# Side-chain swaps in a minibinder against a glycosyltransferase family 1 protein

The starting design is a 91-residue minibinder, modelled with two helices lying against a mostly helical surface of its target, a glycosyltransferase family 1 protein. Every structure and binding effect described here comes from computation, not from experiment.

Target sequence: MFEEKLDALAQMMAEHMAAPFPPGFRGLSIAGRDMVLLDADSYAYAAVVLEGPLEERRRAGLSRLTEAFEKVLPAIGDEYGAKYYTHVRDMAVLAAEIETLRDK

Starting binder sequence: NSLAGMVGTEEDLKEAKEIVRRNFEREIKFLKGLKDKEEIAQYAYSIANQLAANVALANYLFRRSKKLRKRFKEFIEELREELKEVLEKLS

Structure prediction before any mutation:
């Protein structure tokens, strides 16, 4: 189960790496979030979780990051952009789920 | 997990490098168009973090081949040097 989630996280990261960044999103801010930085921060958190447990204070940062998508996703009008950032959200949520399991 | 296709082959490495290079070049082009020094620093930090994250993913995907992991890490180091050179010219 735990290894299966790490495999799934790595798979989502690979899919993300292969997906073209949405045209017109560089320099764009939505709901107070720079879209490039939101993308990059999510990928970076996933990478750290893939390597091992987060420090406790960083878990709070990951939780806040996953919550940011609640306002960001509904505000994306572009169909591909919405699909791209839904995948980013799901990747970050899976990373947070793994950290919850590790918290024991 | 039933994802059977991710074996960590030489072809997978070649594809990963092509994708990363293409993305990096687009990021650098965007970075070069920025004027604000704080914005440049923020995006450069973001690019560096993405490169580190790509190494972490590669270490996992190519965990069965030290040779492929080393080749990918060397490739990422080349990109880090390119970023450094770009930042020196923008300073």

The binder's first helix meets target Met17, Ala18 and the loop residues Arg26 and Gly27. Its second runs from target Asp34 and Leu37, past target Tyr43, to target Ala10 and Asp7. Residues belong to the binder unless marked as the target's. Each trial alters the template, meaning the best design so far.

## Trial 1: asparagine 54 to valine

Asn54, in the second helix, rests against target Tyr43 and hydrogen-bonds to it. How does valine fare?

Result: Computed binding goes down, and the swap is dropped. Val54 contacts target Met17 instead. Losing the hydrogen bond probably costs more than is gained from new ones elsewhere, to target Gly27 and Glu51.

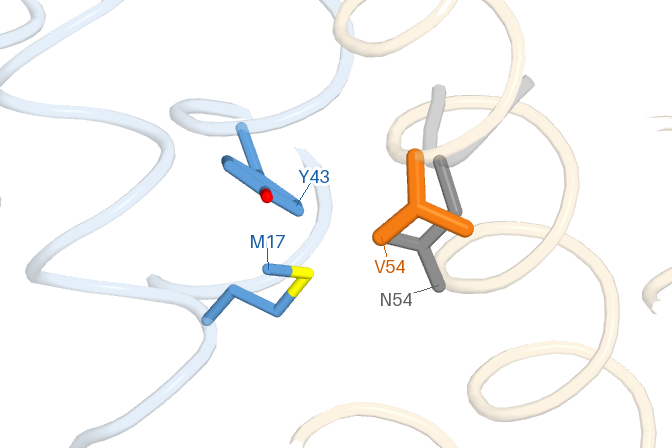
Asparagine 54 to valine beside target Met17 and Tyr43, with the old side chain gray, the new one orange and target residues blue. In every panel, a dashed line is a polar contact in that particular model; a bond that most other predictions lack is treated as absent in the text.

## Trial 2: glutamate 27 to alanine

Glu27, in the first helix, forms a salt bridge with target Arg26. What happens with alanine?

Result: The design ranks higher and becomes the template. Ala27 only grazes target Arg26. The contacts do not explain the gain, though alanine's preference for helices may contribute.

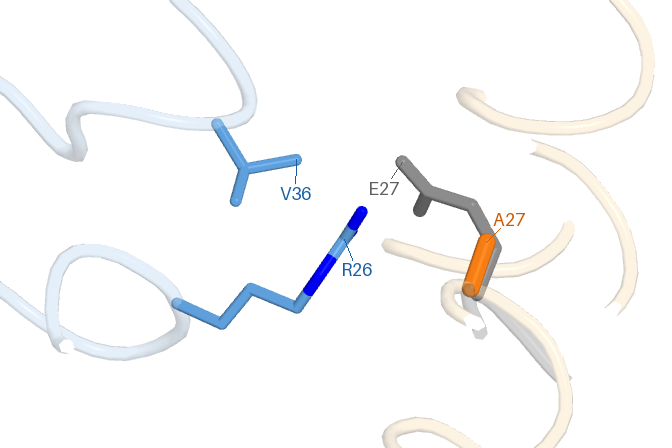
Glutamate 27 to alanine, with target Arg26 and Val36.

## Trial 3: lysine 37 to proline

Lys37, in the second helix, makes no lasting target contact. Does proline matter here?

Result: Predicted binding holds level, so the template stays. Pro37 is also off the interface, and its rigid ring seems tolerated.

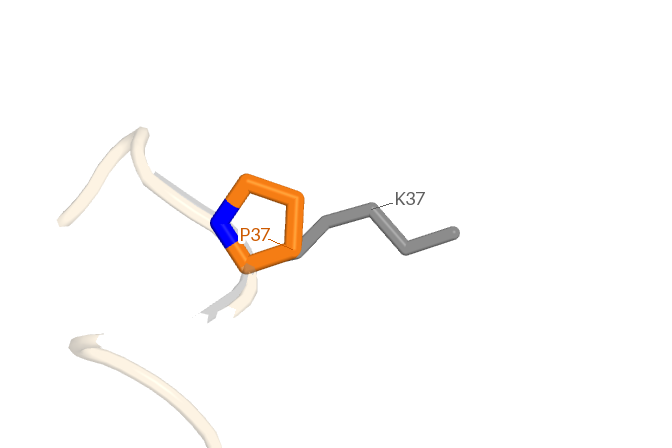
Lysine 37 to proline, with no target residue near enough to draw.

## Trial 4: glutamate 39 to lysine, glutamine 42 to glutamate

In the second helix, Glu39 has no regular target partner, while Gln42 leans on target Leu37. What do lysine and glutamate bring?

Result: The ranking hardly moves, and neither swap is kept. Lys39 forms a salt bridge with target Asp34, Glu42 still meets target Leu37, and Phe30 loses target Gly27. The new charge pair may barely repay the cost of shedding water.

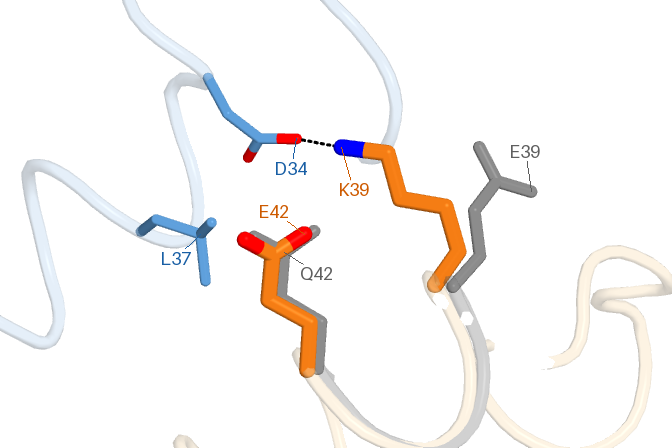
Glutamine 42 to glutamate and glutamate 39 to lysine, with target Asp34 and Leu37.

## Trial 5: phenylalanine 30 to aspartate, serine 46 to glutamate

Phe30, in the first helix, covers target Arg26 and Gly27. Ser46, in the second, skims target Val36, Leu37 and Ala40. How do two acidic replacements fare?

Result: The pair is predicted to diminish binding sharply and is discarded. Asp30 keeps only target Arg26, Glu46 presses on target Leu37 and Ala40, and binder Tyr43 loses target Asp34 and Leu37. Removing the ring, placing charge against a nonpolar patch, or both could be responsible.

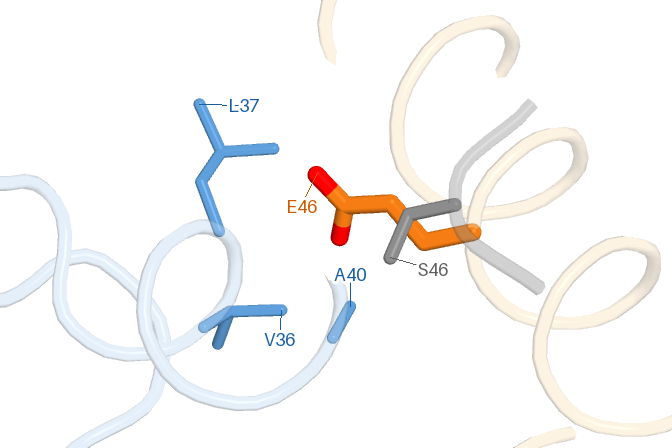
Serine 46 to glutamate, with target Val36, Leu37 and Ala40.

## Trial 6: asparagine 1 to serine

Asn1, in the opening loop, has no stable hold on the target. Does serine alter anything?

Result: Computed binding is essentially unchanged, and the template stands. Ser1 finds no partner either, which probably explains why.

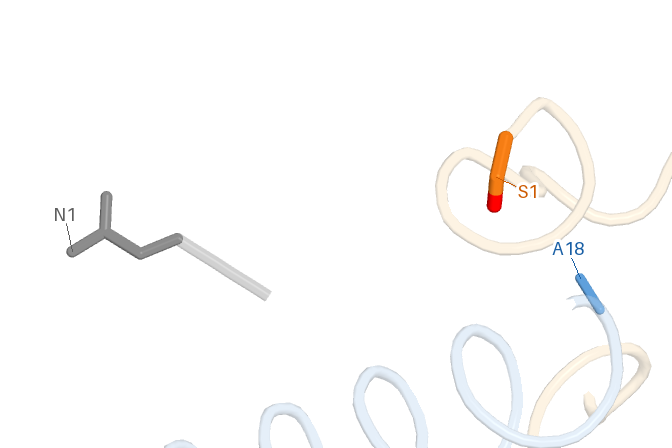
Asparagine 1 to serine, with target Ala18 and the old binder overlaid on the new pose.

## Trial 7: alanine 53 to leucine

Ala53, in the second helix, sits against target Tyr43. What does a larger hydrophobic side chain do?

Result: The design underperforms badly in silico and is set aside. No reliable bound arrangement emerges, so its contacts are unknown. Leucine plausibly overfills a space suited to a methyl group.

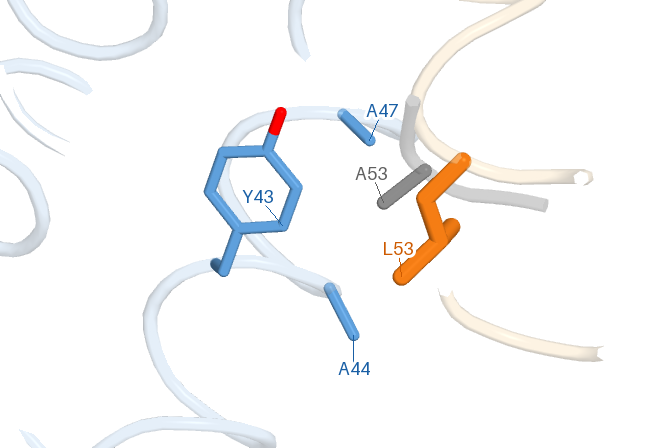
Alanine 53 to leucine, with target Tyr43, Ala44 and Ala47.

## Trial 8: arginine 22 to leucine, asparagine 23 to tyrosine

In the first helix, Arg22 and Asn23 hydrogen-bond to the target backbone at Ala18 and Met17, respectively. What follows from leucine and tyrosine?

Result: The swaps are expected to reduce affinity and are not kept. Leu22 disengages, Tyr23 merely brushes target Phe21 and Arg26, and binder Tyr43 loses target Leu37. The missing hydrogen bonds are a likely cause, though neither swap can be singled out.

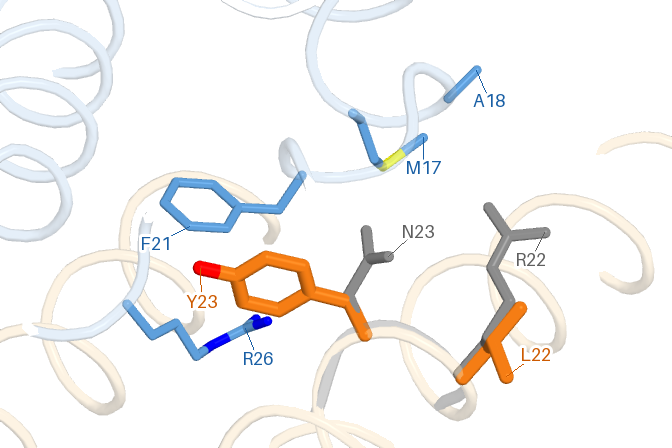
Asparagine 23 to tyrosine and arginine 22 to leucine, with target Met17, Ala18, Phe21 and Arg26.

## Trial 9: asparagine 1 to isoleucine, alanine 16 to proline

Asn1 lacks a target partner, and Ala16, in the first helix, just reaches target Met17. How do isoleucine and proline compare?

Result: The design ranks alongside the template, which stays. Neither new residue holds the target, although Leu3 now meets target Ala10. Both positions appear peripheral.

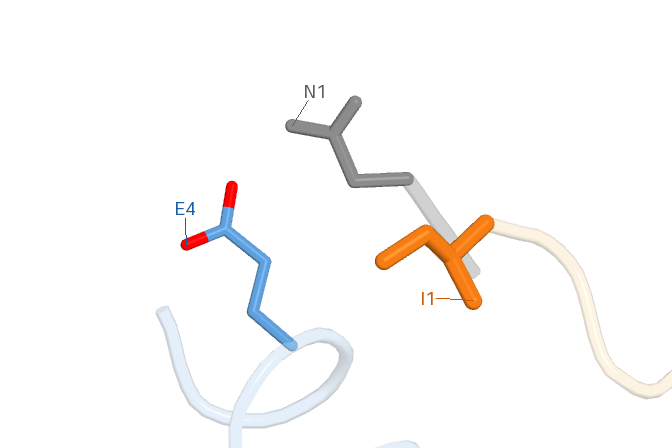
Asparagine 1 to isoleucine, with target Glu4.

## Trial 10: asparagine 1 to serine, glutamine 50 to threonine

Asn1 is off the interface, while Gln50, in the second helix, contacts target Ala40. What do serine and threonine do together?

Result: Computed binding goes up, and both swaps join Ala27 in the template. Ser1 remains free, while Thr50 settles against target Tyr43. Serine alone made no difference, so the gain likely comes from compact threonine fitting against that ring.

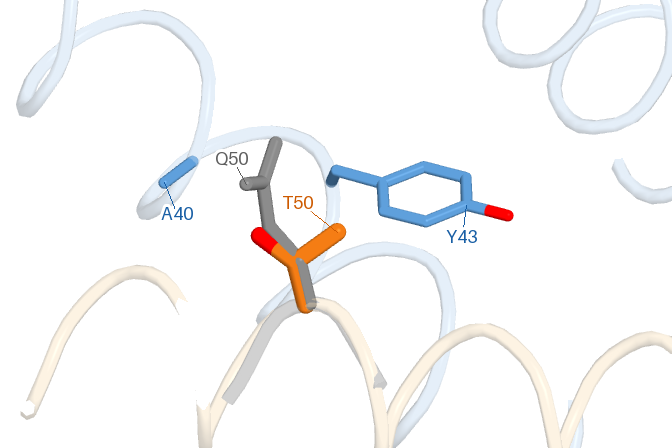
Glutamine 50 to threonine, with target Ala40 and Tyr43.

## Trial 11: leucine 3 to phenylalanine, phenylalanine 30 to isoleucine

Leu3, in the opening loop, grazes target Gln11, and Phe30 lies against target Arg26. What if the first gains a ring and the second loses one?

Result: The design ranks far lower and is dropped. Phe3 skims target Ala14, and Ile30 still contacts target Arg26. A flat ring may suit that arginine better than a branched chain does, but the paired swaps leave the cause open.

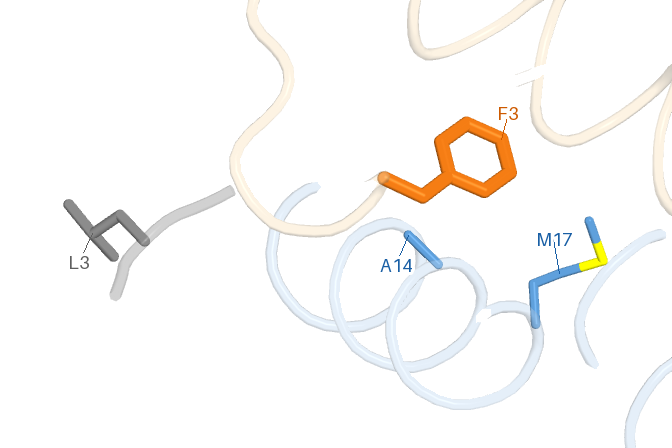
Leucine 3 to phenylalanine, with target Ala14 and Met17 and the old binder overlaid on the new pose.

## Trial 12: asparagine 54 to aspartate

Asn54 still touches and hydrogen-bonds to target Tyr43. How does its charged counterpart fare?

Result: Predicted affinity is about the same, leaving the template in place. Asp54 preserves the hydrogen bond that valine could not make, which suggests this bond is what matters here.

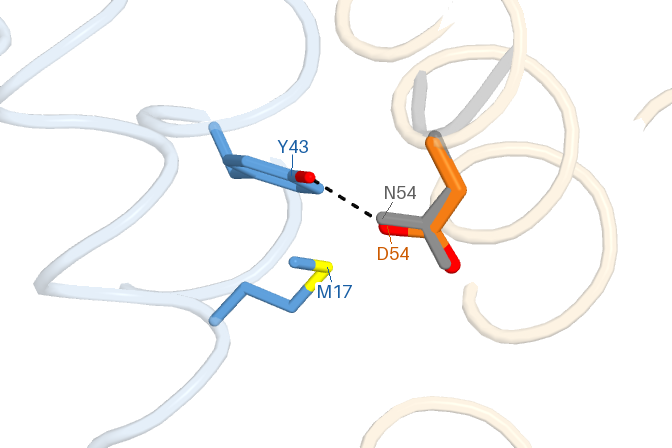
Asparagine 54 to aspartate, with target Met17 and Tyr43.

## Trial 13: arginine 26 to glutamate

Binder Arg26, in the first helix, makes glancing contact with the target's own Arg26. What does reversing its charge do?

Result: The design roughly ties in silico and is not adopted. Glu26 forms a salt bridge with target Arg26, but competing water may leave little net benefit.

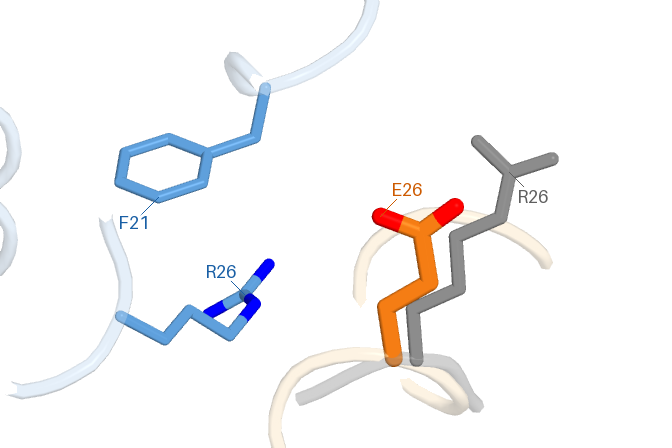
Binder arginine 26 to glutamate, with target Phe21 and Arg26.

## Trial 14: valine 20 to alanine

Val20, in the first helix, nestles against target Met17. Does trimming it matter?

Result: Computed binding scarcely shifts, and valine stays. Ala20 only brushes target Met17, which loses Leu57 but gains Asn54 as a neighbor. This repacking may compensate for the smaller side chain.

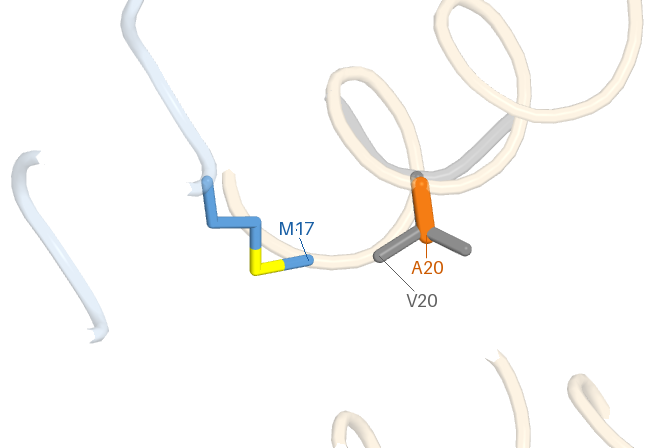
Valine 20 to alanine, with target Met17.

## Trial 15: asparagine 23 to aspartate

Asn23 hydrogen-bonds to the backbone of target Met17. What happens with the similarly shaped aspartate?

Result: Computed binding goes down steeply, and the swap is rejected. Asp23 instead forms a salt bridge with target Arg26 and touches target Val36, while Tyr60 loses target Leu6 and its bond to the backbone of target Asp7. Aspartate cannot donate a hydrogen bond to a backbone carbonyl, so an anchor is probably lost.

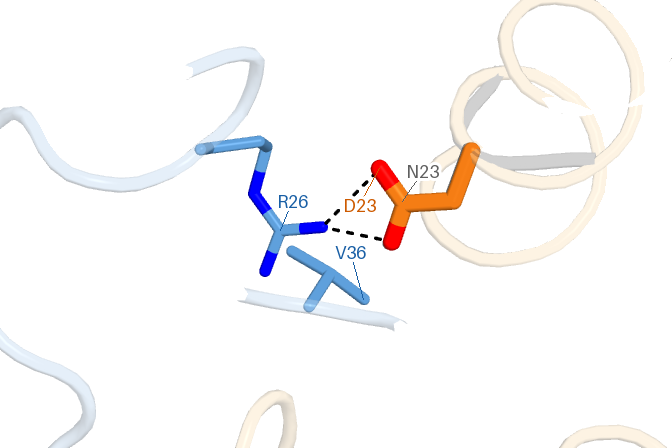
Asparagine 23 to aspartate, with target Arg26 and Val36 and the old binder overlaid on the new pose.

## Trial 16: arginine 63 to glutamine

Arg63, in a loop after the second helix, lightly touches target Asp7. What does neutral glutamine change?

Result: Expected affinity stays level, and the template is retained. Gln63 makes no lasting contact, suggesting the original one contributes little.

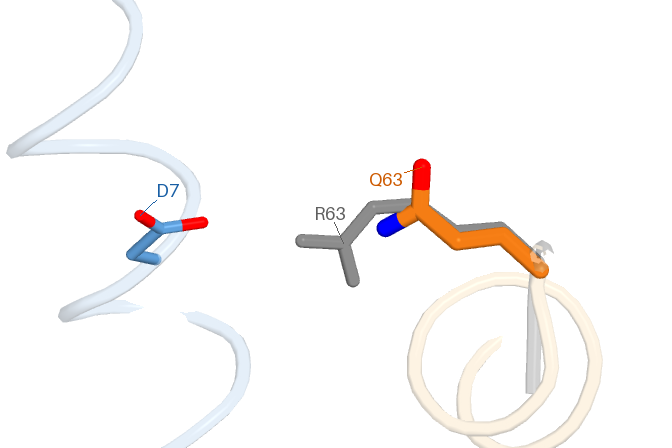
Arginine 63 to glutamine, with target Asp7.

## Trial 17: tyrosine 43 to glutamate, serine 46 to asparagine

Binder Tyr43, in the second helix, hydrogen-bonds to target Asp34 and lies across it and target Val36 and Leu37. Ser46 skims target Val36, Leu37 and Ala40. How do glutamate and asparagine fare?

Result: The pair underperforms in silico and is not kept. Glu43 forms a salt bridge with target Arg26, Asn46 sits more snugly on serine's three neighbors, and the Gly5 backbone bonds to target Gln11. Losing tyrosine's broad contact may outweigh these gains, though asparagine could also be at fault.

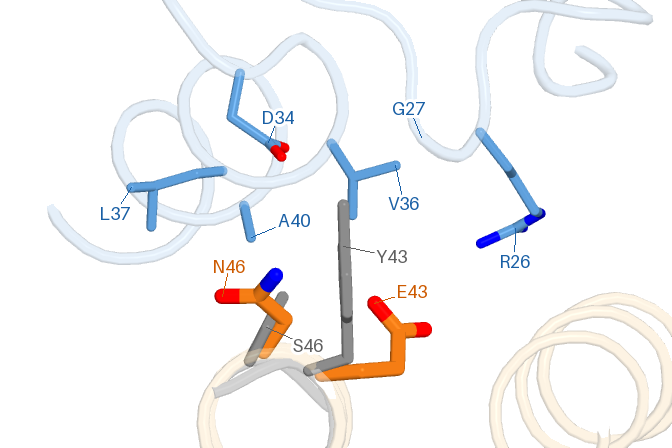
Tyrosine 43 to glutamate and serine 46 to asparagine, with target Arg26, Gly27, Asp34, Val36, Leu37 and Ala40.

## The final design

The best design comes from trial 10 and combines asparagine 1 to serine, glutamate 27 to alanine and glutamine 50 to threonine. It ranks far higher than the start, and its interface is predicted with confidence.

Final binder sequence: SSLAGMVGTEEDLKEAKEIVRRNFERAIKFLKGLKDKEEIAQYAYSIANTLAANVALANYLFRRSKKLRKRFKEFIEELREELKEVLEKLS

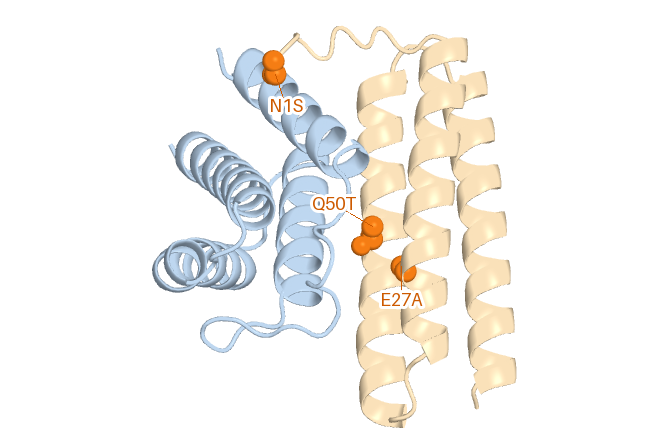
The final complex, with the target pale blue, the binder pale orange and side chains that differ from the start as orange spheres.

## What this target wants from a binder

The predictions favor compact side chains around target Tyr43: threonine at 50, alanine at 53 and a hydrogen-bonding asparagine or aspartate at 54. They also favor Asn23 against the backbone of target Met17, and alanine over glutamate at 27. Aromatic Phe30 and binder Tyr43 look worth keeping, though that evidence comes only from paired swaps.

Several untested residues complete the modelled interface. Hydrophobic Ile19 and Leu57 flank target Met17, Ala56 meets target Ala47 and Glu51, and Tyr60 hydrogen-bonds to target Asp7 while contacting target Leu6, Ala10 and Leu50.

The predictions argue against bulk at 53, valine at 54 and aspartate at 23. They also give no reason to chase salt bridges: no design that adds one to target Arg26 or Asp34 ranks higher, while the design that removes one does.